The target was a short-chain dehydrogenase from bacteria.

Target sequence: MLIKNLAAEFGKFNIRTNAIAPGLIRTDFAKALWENPEILKASTATCPMKRIGEPDEIAGAAVFLASEAGSFVNGHTLVIDGGSIV

Starting binder, a 93-residue minibinder: QEYEYYLLIFVFNGKNVSEEKKKEVLKTALKRISEYDKKNGSSEGHDALRFFLDGIMLKYIKKVKEKYKDNEDVLKVLSNFEKDAKLLLKLAQ

Structure prediction before any mutation:
């Protein structure tokens, strides 16, 4: 909702607004989660790709959305979670 | 699924988008995030913004720039994005 509203409000100024919704990513921020073997196992068990993501996998999507390659993508929330959303 | 702002990506494609217009857009986005949090009685919007800007993008953008060091178009996109992200964090204080 909020991303759609921002995209609608600013699109006429040639300003695109998108979001990324990441799953569990190997970052210092989430270290307590992925360092815990039981939490990591539980998280990857519900992920079809059977792993956590890496920061570069999120950064690459951000580059896509911000670049000419994504120039017609506006108001979209790109889920990047290895298929974990039910 | 719960609505989340993990990563807000603003792309100023227009050659005529002034720094003042960028600032206006970012302030409006922060206002919308604050309105969302107030309506829901939460800090979800601000937490998602901080996770993205501090926890992912600004921390790892050096590695992404190095990976694409031979692509000047990608480097320009990354530099503009980094500048806008830092401005958004400053405005969010």
């Amino acid at each position: 909702m909020l991303i759609k509203n921002l995209a609608a409000e600013f699109g006429k100024f040639n300003i695109r607004t998108n979001a990324i919704a990441p799953g569990l990513i190997r970052t210092d921020f989430a270290k307590a989660l992925w360092e815990n073997p039981e939490i990591l196992k539980a998280s990857t068990a519900t992920c079809p790709m059977k792993r956590i993501g890496e920061p570069d996998e999120i950064a690459g999507a951000a580059v896509f959305l911000a670049s000419e390659a994504g120039s017609f993508v506006n108001g979209h929330t790109l889920v990047i979670d290895g298929g974990s959303i039910v | 699924q719960e609505y989340e702002y993990y990563l807000l990506i603003f792309v100023f494609n227009g050659k005529n988008v002034s720094e003042e217009k960028k600032k206006e857009v970012l302030k409006t986005a922060l206002k919308r995030i604050s309105e969302y949090d107030k309506k829901n009685g939460s800090s979800e919007g601000h937490d998602a913004l901080r996770f993205f800007l501090d926890g992912i993008m600004l921390k790892y953008i050096k590695k992404v720039k190095e990976k694409y060091k031979d692509n000047e178009d990608v480097l320009k996109v990354l530099s503009n994005f980094e500048k806008d992200a830092k401005l958004l964090l400053k405005l969010a204080q």

No laboratory measurements lie behind what follows: the structures and the binding effects alike were computed.

The first candidate carried three swaps: phenylalanine in place of Leu7 in the binder's first strand, alanine in place of Lys21 in its first helix, and isoleucine in place of Val64 in its second. Together they were expected to leave binding about as it was, so the starting design remained the running best. Residue 7 kept its backbone pairing with the target's Ile20, and the new ring also rested on the target's Pro22. Lys21 had only grazed the target's Phe13 and Ile15, and alanine reached neither. Ile64 settled against the target's Ala59, which valine had only brushed. The added nonpolar contact may have offset the lost lysine, but the swaps were not separated.

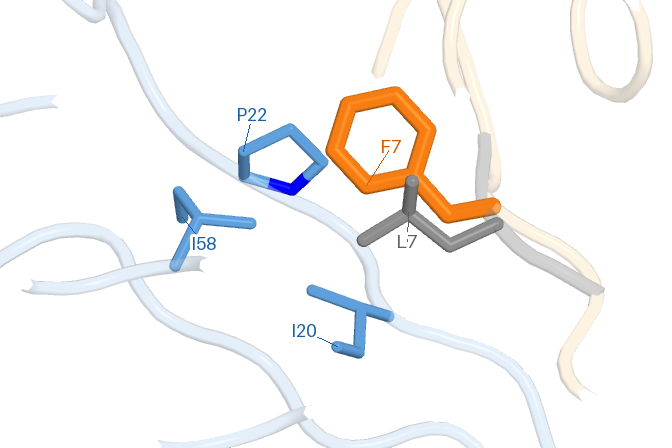
Phenylalanine in place of Leu7, with the old side chain in gray, the new one in orange and the target's Ile20, Pro22 and Ile58 in blue. Dashes in these pictures mark polar contacts in a single prediction; only those that persist from model to model count as bonds in the text.

The next candidate put tyrosine in place of Leu7 and serine in place of Leu8, its neighbor in the strand. With both swaps on the binder, predicted binding was flat against the running best, and neither was kept. Tyr7 held the backbone pairing with the target's Ile20 and lay against Pro22. Leu8 had packed on the target's Ile3, whereas Ser8 made only glancing contacts there, as expected of a smaller, polar side chain. Elsewhere, the binder's Ile33 gained contact with the target's Leu2, and its Lys67 formed a salt bridge with Asp56.

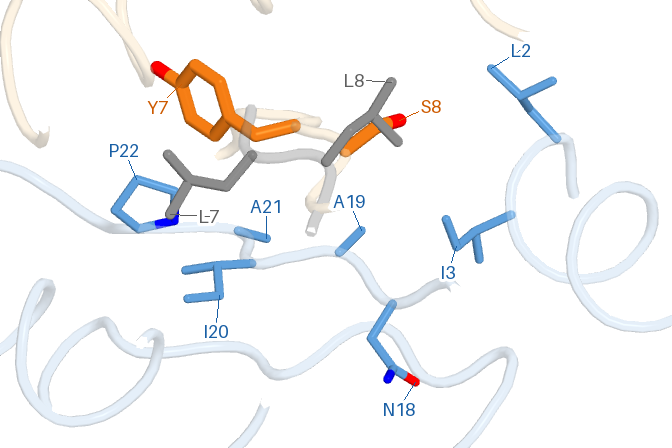
Serine in place of Leu8 and tyrosine in place of Leu7, near the target's Ile3, Ile20 and Pro22.

Another candidate had glutamine in place of Asn40, in a loop, and alanine in place of Phe81, in the third helix. With both adopted, the target was predicted to be held more tightly, and the pair was carried forward as the new running best. Residue 40 touched nothing on the target before or after. Phe81 had only grazed the target's Ala62, and Ala81 only grazed Ala66. The binder shifted its pose, however: Ala48 came to rest on the target's Phe29, Ile56 moved from Ile58 to Ala59, Tyr60 gained Gly60, and Lys59 lost its salt bridge with Asp28. The smaller residue 81 may have allowed that shift, though the pair was never split.

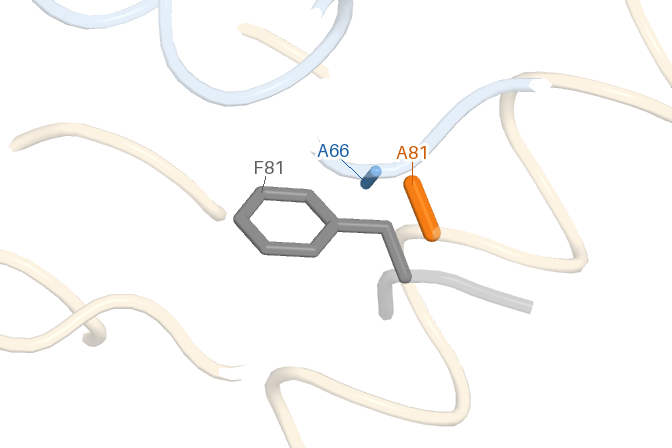
Alanine in place of Phe81 beside the target's Ala66, with the old binder laid onto the new pose.

Alanine then replaced Arg32, in the first helix. Computed for this swap alone was weaker binding to the target, so Arg32 stayed. The arginine had packed on the target's Leu2 and formed a salt bridge with Glu9. Alanine kept the first contact but, having no charge, could not keep the second, which probably accounts for the loss. Two small gains did not make up for it in the prediction: a hydrogen bond from the backbone of Lys15 to the target's Asn14, and contact between the binder's Glu24 and the target's Phe10.

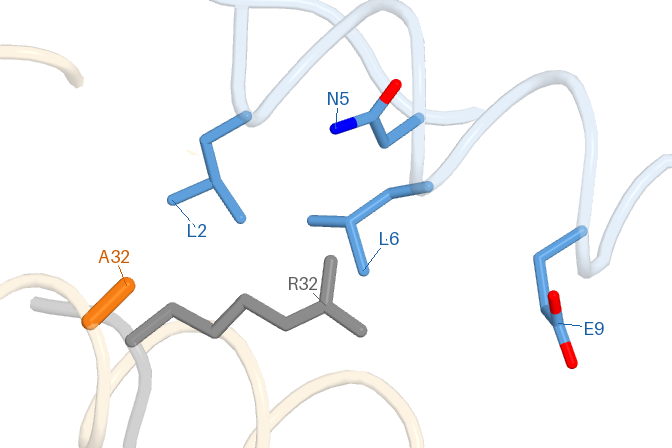
Alanine in place of Arg32, near the target's Leu2, Leu6 and Glu9.

Three swaps came together next: tryptophan in place of Asn13, in a loop; valine in place of Arg32; and histidine in place of Tyr60, in the second helix. The prediction flagged a large loss of affinity, and the running best was unchanged. Asn13 had made only slight contacts around the target's Asn14 and Arg16. Arg32 had its salt bridge with Glu9, and Tyr60 lay across Asp56, Ala59, Gly60 and Val63. The new complex was not modelled reliably enough to read the replacements' contacts. Valine, like alanine, cannot form the salt bridge, but how much each swap contributed is unknown.

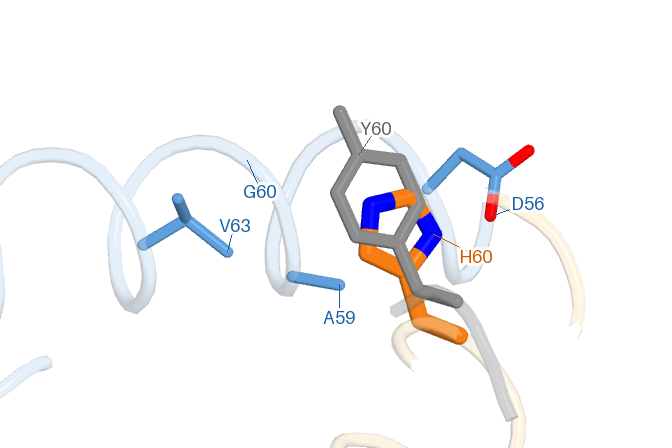
Histidine in place of Tyr60, near the target's Asp56, Ala59, Gly60 and Val63.

The following candidate made one swap, alanine in place of Ile61 in the second helix. It was expected to weaken binding greatly and was not kept. Ile61 had only brushed the target's Val63, and no trustworthy placement emerged for the alanine. The old contact looks too small to explain so large a drop. Losing nonpolar bulk may have mattered, but the contacts do not show how.

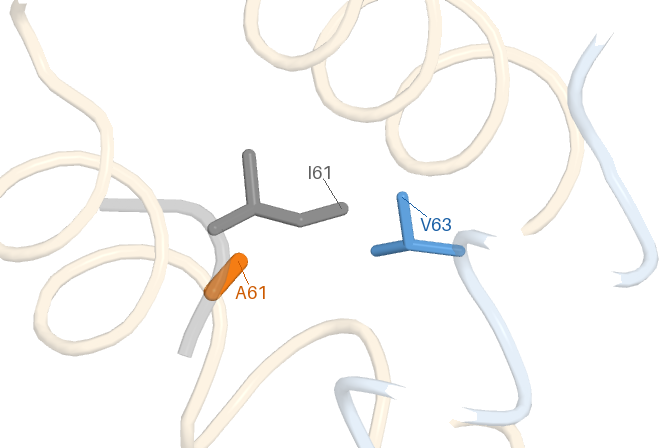
Alanine in place of Ile61, near the target's Val63.

The candidate after that combined arginine in place of Glu4, in a loop near the start of the chain; leucine in place of Ile9, in the first strand; and asparagine in place of Asp84, in the third helix. With these on the binder, predicted binding was far up against the running best, and all three were carried forward. Glu4 had barely met the target's Pro22; the side chain of Arg4 packed on Phe29 and hydrogen-bonded to its backbone. Asp84 had touched nothing, while the side chain of Asn84 hydrogen-bonded to the backbone of the target's Ala66. Residue 9 went the other way, giving up its backbone pairing with Asn18 and its packing on Ile20 and Ala62 for a glancing touch. The new polar contacts probably outweighed that, though no swap was tested alone. Val17 also gained the target's Phe13, Tyr36 gained Leu2, and the side chain of Asn80 bonded to the backbone of Glu68.

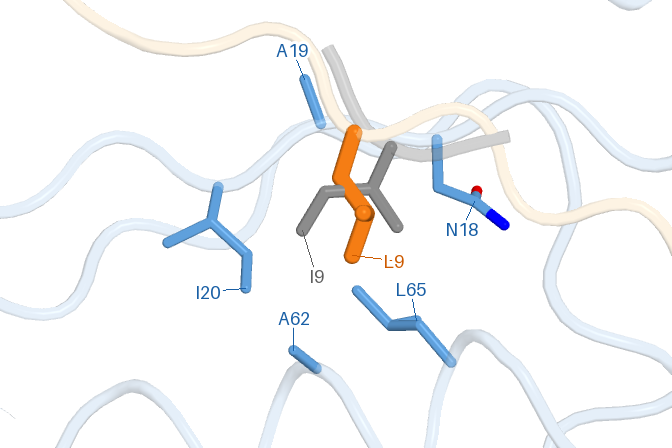
Leucine in place of Ile9, near the target's Asn18, Ile20 and Ala62.

Tryptophan in place of Phe12 in the first strand, leucine in place of Ala48 in the second helix and leucine in place of Tyr60 made up another candidate. Were they adopted, the target was predicted to be held far more weakly, so none was. Trp12 did pack on the target's Ile15, which phenylalanine had only grazed. Leu48 left Phe29 for Leu2 and Ile3. Leu60, smaller and without an aromatic ring, lost the broad contact tyrosine had made and only brushed Pro55, a likely part of the cost. The pose also shifted, and Arg4 came away from Phe29, so the blame cannot be divided.

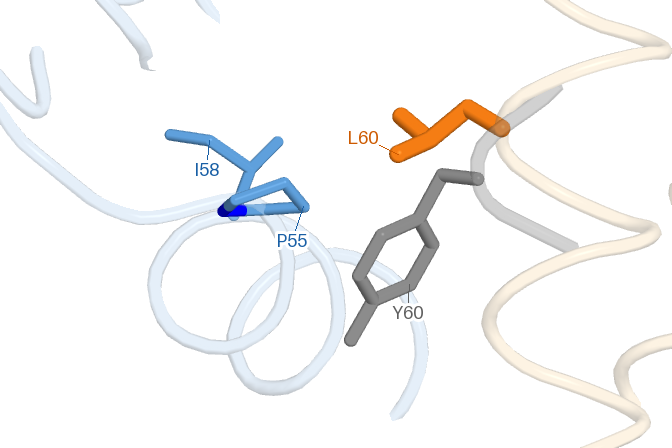
Leucine in place of Tyr60, near the target's Pro55 and Ile58, with the old binder laid onto the new pose.

Leucine next replaced Tyr6, in the loop just before the first strand. Computed for this swap was essentially unaltered binding, and tyrosine was retained. Tyr6 had packed on the target's Pro22; Leu6 merely skimmed Ala19, Ile20 and Thr77, and Arg4 lost its packing on Phe29. On contacts alone a loss might have been guessed, so they do not explain the level result.

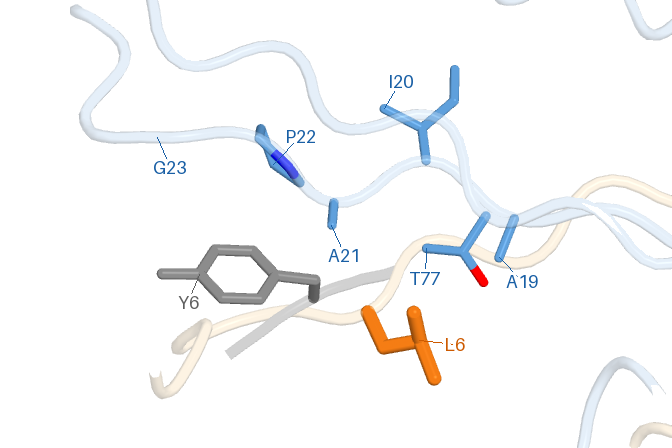
Leucine in place of Tyr6, near the target's Ala19, Ile20, Pro22 and Thr77.

A single swap followed at a position seen before: valine in place of Lys21. The prediction flagged a large affinity loss, and lysine stayed. In this running best Lys21 packed on the target's Phe13, and valine, being shorter, probably could not reach it. Arg4 also lost Phe29, and Tyr6 lost Pro22. Backbone pairings of Leu7 with Ile20 and of Val11 with Arg16 appeared, without rescuing the predicted affinity.

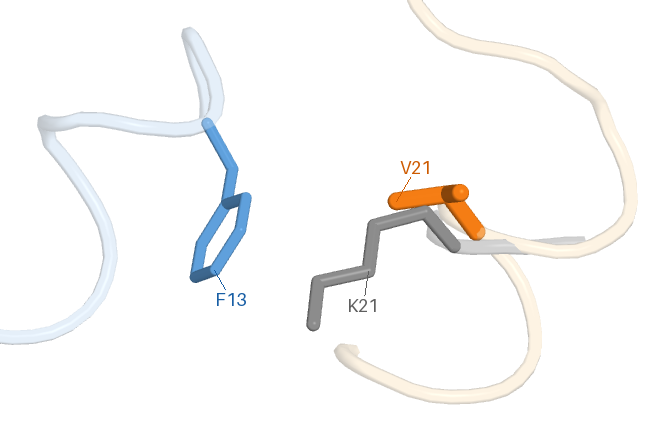
Valine in place of Lys21, near the target's Phe13.

The next pair was glutamate in place of Phe12 and aspartate in place of Ala29, in the first helix. Together they were expected to weaken binding greatly, and neither was kept. Glu12 gained a salt bridge with the target's Arg16. Ala29, though, had packed on Leu6, and Asp29 only grazed Leu2; a charge placed beside such nonpolar residues is a plausible cost. Arg4, Val17 and Thr28 also lost contacts with the target's phenylalanines. The two swaps were not separated.

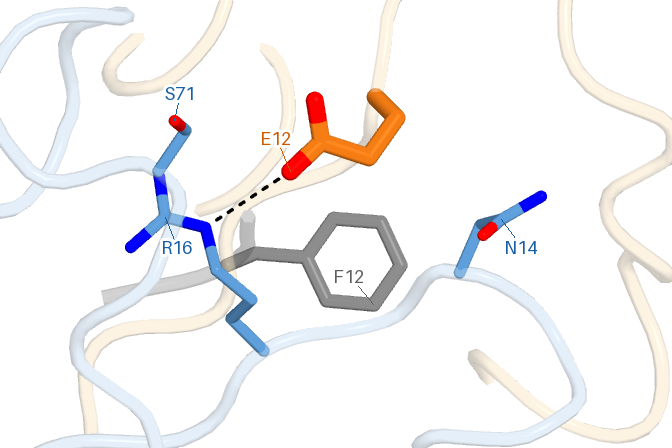
Glutamate in place of Phe12, near the target's Asn14, Arg16 and Ser71, with the old binder laid onto the new pose.

Asparagine in place of Glu2 and phenylalanine in place of Tyr6 came next, both near the start of the chain. With the pair on the binder, predicted binding was far down against the running best, which stood. Residue 2 touched nothing on the target in either form. Phe6 left Pro22 for Phe29, while Arg4 lost its own contact with Phe29 and Val17 lost Phe13. The new ring may have displaced the arginine, but the pair alone cannot settle it.

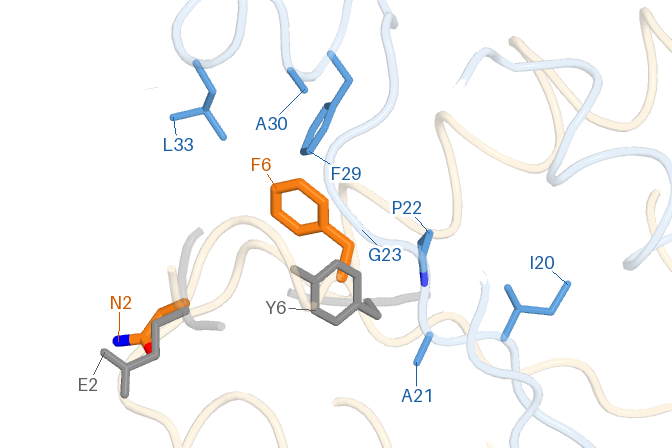
Phenylalanine in place of Tyr6 and asparagine in place of Glu2, near the target's Pro22 and Phe29.

The same phenylalanine then appeared alongside asparagine in place of Arg32 and valine in place of Ile61. With all three adopted, the target was predicted to be held far more weakly, and none was carried forward. Before the swaps, Tyr6 packed on Pro22, Arg32 packed on Leu6 and bridged to Glu9, and Ile61 packed on Val63. The new arrangement could not be modelled with confidence, so its contacts explain nothing. Asparagine does lack arginine's charge, which probably contributed.

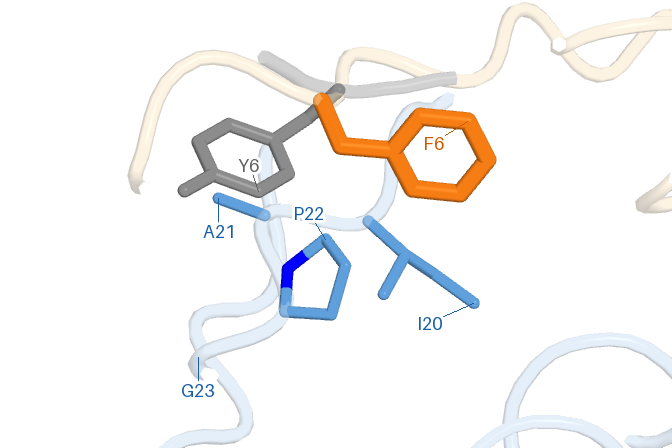
Phenylalanine in place of Tyr6, near the target's Ile20, Ala21 and Pro22.

Phenylalanine in place of Tyr6 was next tried by itself. Computed for it was weaker binding, a plain drop rather than a large one, and tyrosine stayed. Phe6 exchanged Pro22 for Ala19, Ala21 and Thr77, and the binder's Tyr3 gained Ala21 and Val79. These contacts do not account for the drop. Nor does the missing hydroxyl alone, since leucine lacks it too and came out level.

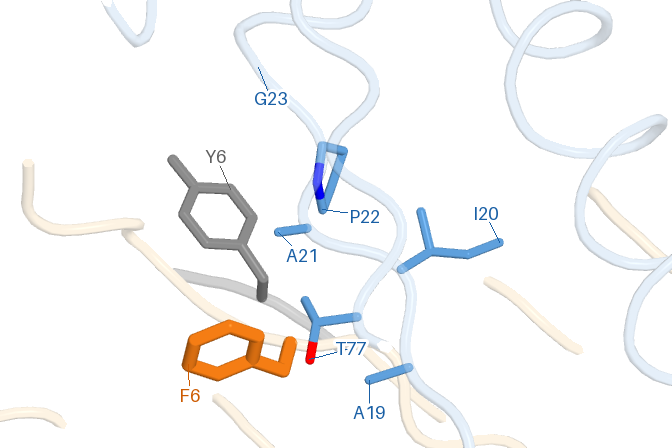
Phenylalanine in place of Tyr6, near the target's Ala19, Ala21 and Thr77.

Asparagine in place of Arg32 was likewise tried alone. The prediction flagged a large affinity loss, and arginine was retained. Asn32 packed on the target's Leu2 but gave up Leu6 and the salt bridge with Glu9. As with alanine, the missing positive charge is the likeliest reason. Contacts made by Arg4, Tyr36 and Asn80 vanished as well, which may help explain the size of the drop.

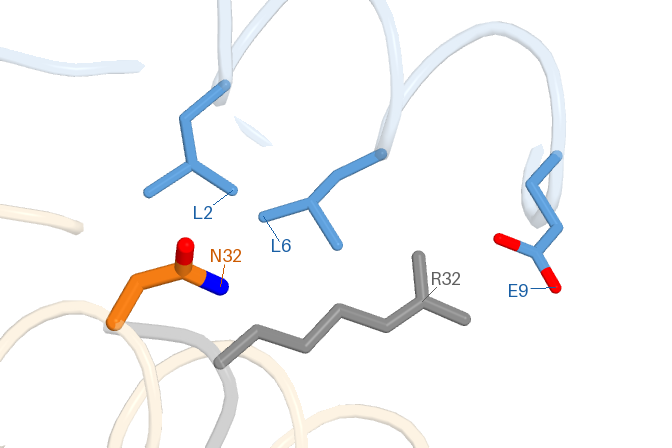
Asparagine in place of Arg32, near the target's Leu2, Leu6 and Glu9.

Another single swap put leucine in place of the binder's Phe10, in the first strand. It was expected to improve binding and became part of the running best. Phe10 had only grazed the target's Thr17 and Asn18, whereas Leu10 packed on Thr17; the smaller side chain may simply have fitted better there. Leu7 regained its backbone pairing with Ile20 and packed on Pro22, as did Tyr5. Arg4 lost Phe29 and Tyr6 lost Pro22, so the gain came with some rearrangement.

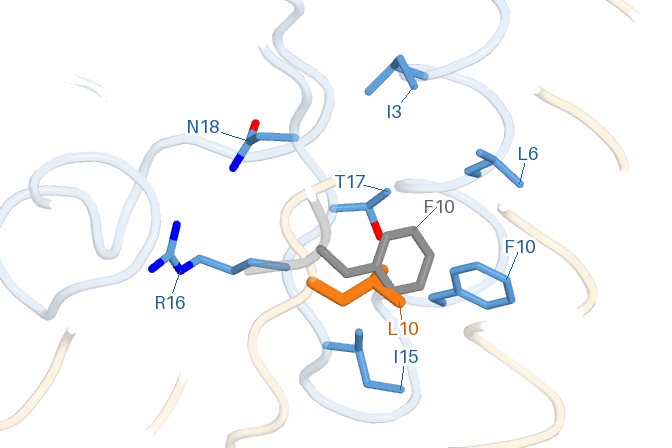
Leucine in place of the binder's Phe10, near the target's Ile15, Thr17 and Asn18.

Tyrosine in place of Leu7, tyrosine in place of Phe52 and valine in place of Ile56 were then combined, the last two in the second helix. With them on the binder, predicted binding was far down against the running best, and none was kept. Tyr7 held the same contacts as leucine. Phe52 had packed on the target's Ile58 and Ala62, and Tyr52 touched neither; its added polarity probably suited that nonpolar spot poorly. Val56 moved from Pro55 and Ile58 to Phe29, while Ala48 and Phe51 lost Phe29. The share of each swap remains open.

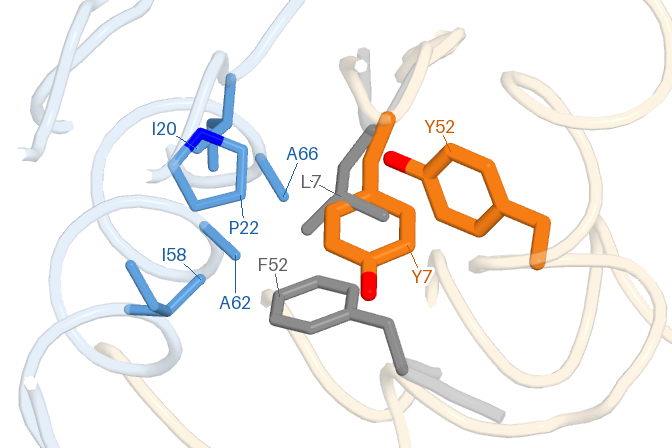
Tyrosine in place of Leu7 and of Phe52, near the target's Ile20, Pro22, Ile58 and Ala62.

The next candidate had two swaps in the third helix, lysine in place of Leu78 and methionine in place of Ala81. If adopted, they were predicted to leave the target held far more weakly, so both were dropped. Leu78 had brushed Val63, and Lys78 touched nothing. Met81 kept Ala66 but exchanged Val63 for Ala62. The pose shifted, and Leu9 lost Ile20 and Ala62. The bulkier methionine may have forced this, though the lysine cannot be excluded.

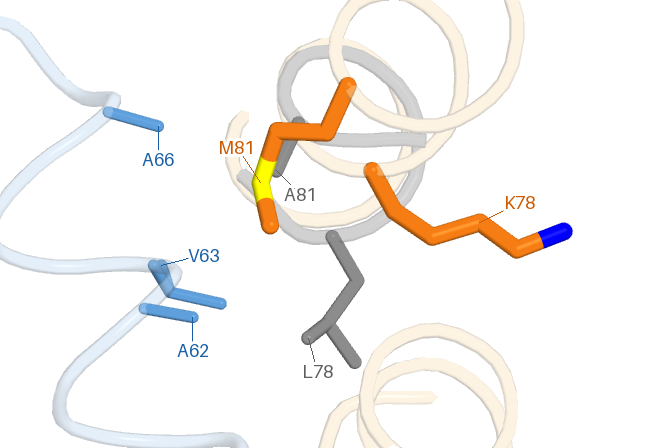
Methionine in place of Ala81 and lysine in place of Leu78, near the target's Ala62, Val63 and Ala66, with the old binder laid onto the new pose.

Aspartate in place of Asn80, also in the third helix, was tried alone. Computed for it was roughly unaltered binding, so asparagine stayed. Asp80 kept its packing on Ser67 and its side-chain hydrogen bond to the backbone of Glu68. It also placed a negative charge near that glutamate, a likely drawback that the retained bond may have balanced.

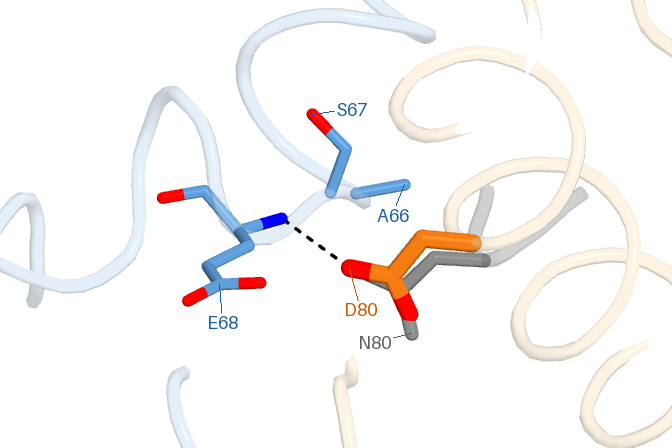
Aspartate in place of Asn80, near the target's Ala66, Ser67 and Glu68.

The overall best was therefore the candidate that gained Leu10, which also carried Arg4, Leu9, Gln40, Ala81 and Asn84. It was predicted to bind far better than the starting design.

Final binder: QEYRYYLLLLVFNGKNVSEEKKKEVLKTALKRISEYDKKQGSSEGHDALRFFLDGIMLKYIKKVKEKYKDNEDVLKVLSNAEKNAKLLLKLAQ

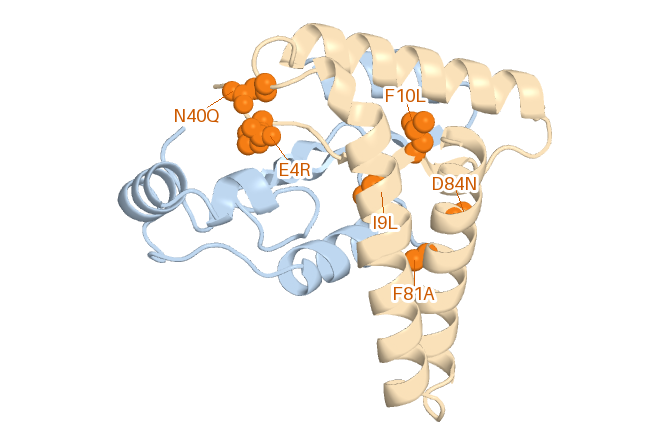
The whole final complex, with the target in pale blue, the binder in pale orange and the side chains that differ from the start as orange spheres.

The predictions favor a binder whose first strand pairs, backbone to backbone, with the target strand from Arg16 to Ile20, and whose side chains there are mostly nonpolar. Leucine at 10 was favored on its own; leucine at 9 arrived only within a group. Position 7 tolerated larger rings in mixed candidates that came out level.

In the first helix, position 32 calls for arginine facing the target's Glu9: every replacement lost, two of them when tested alone. Position 21 favors lysine against Phe13, although alanine passed in an early group, when that contact was slight. Tyrosine at 6 is less strict, since leucine came out level and phenylalanine worse.

In the second helix, the target's nonpolar patch around Ile58, Ala62 and Val63 favors nonpolar partners. Isoleucine at 61 is the best supported, because alanine alone cost a great deal. Phenylalanine at 52 and tyrosine at 60 also look worth keeping, but their replacements were tested only in groups.

In the third helix, a small residue at 81 and asparagine at 84 came with gains, again in company, while either asparagine or aspartate served at 80. What the predictions advise against is removing the charge at 32, shortening 21 or trimming 61, and, with less certainty, placing a charge at 29 or bulk at 81.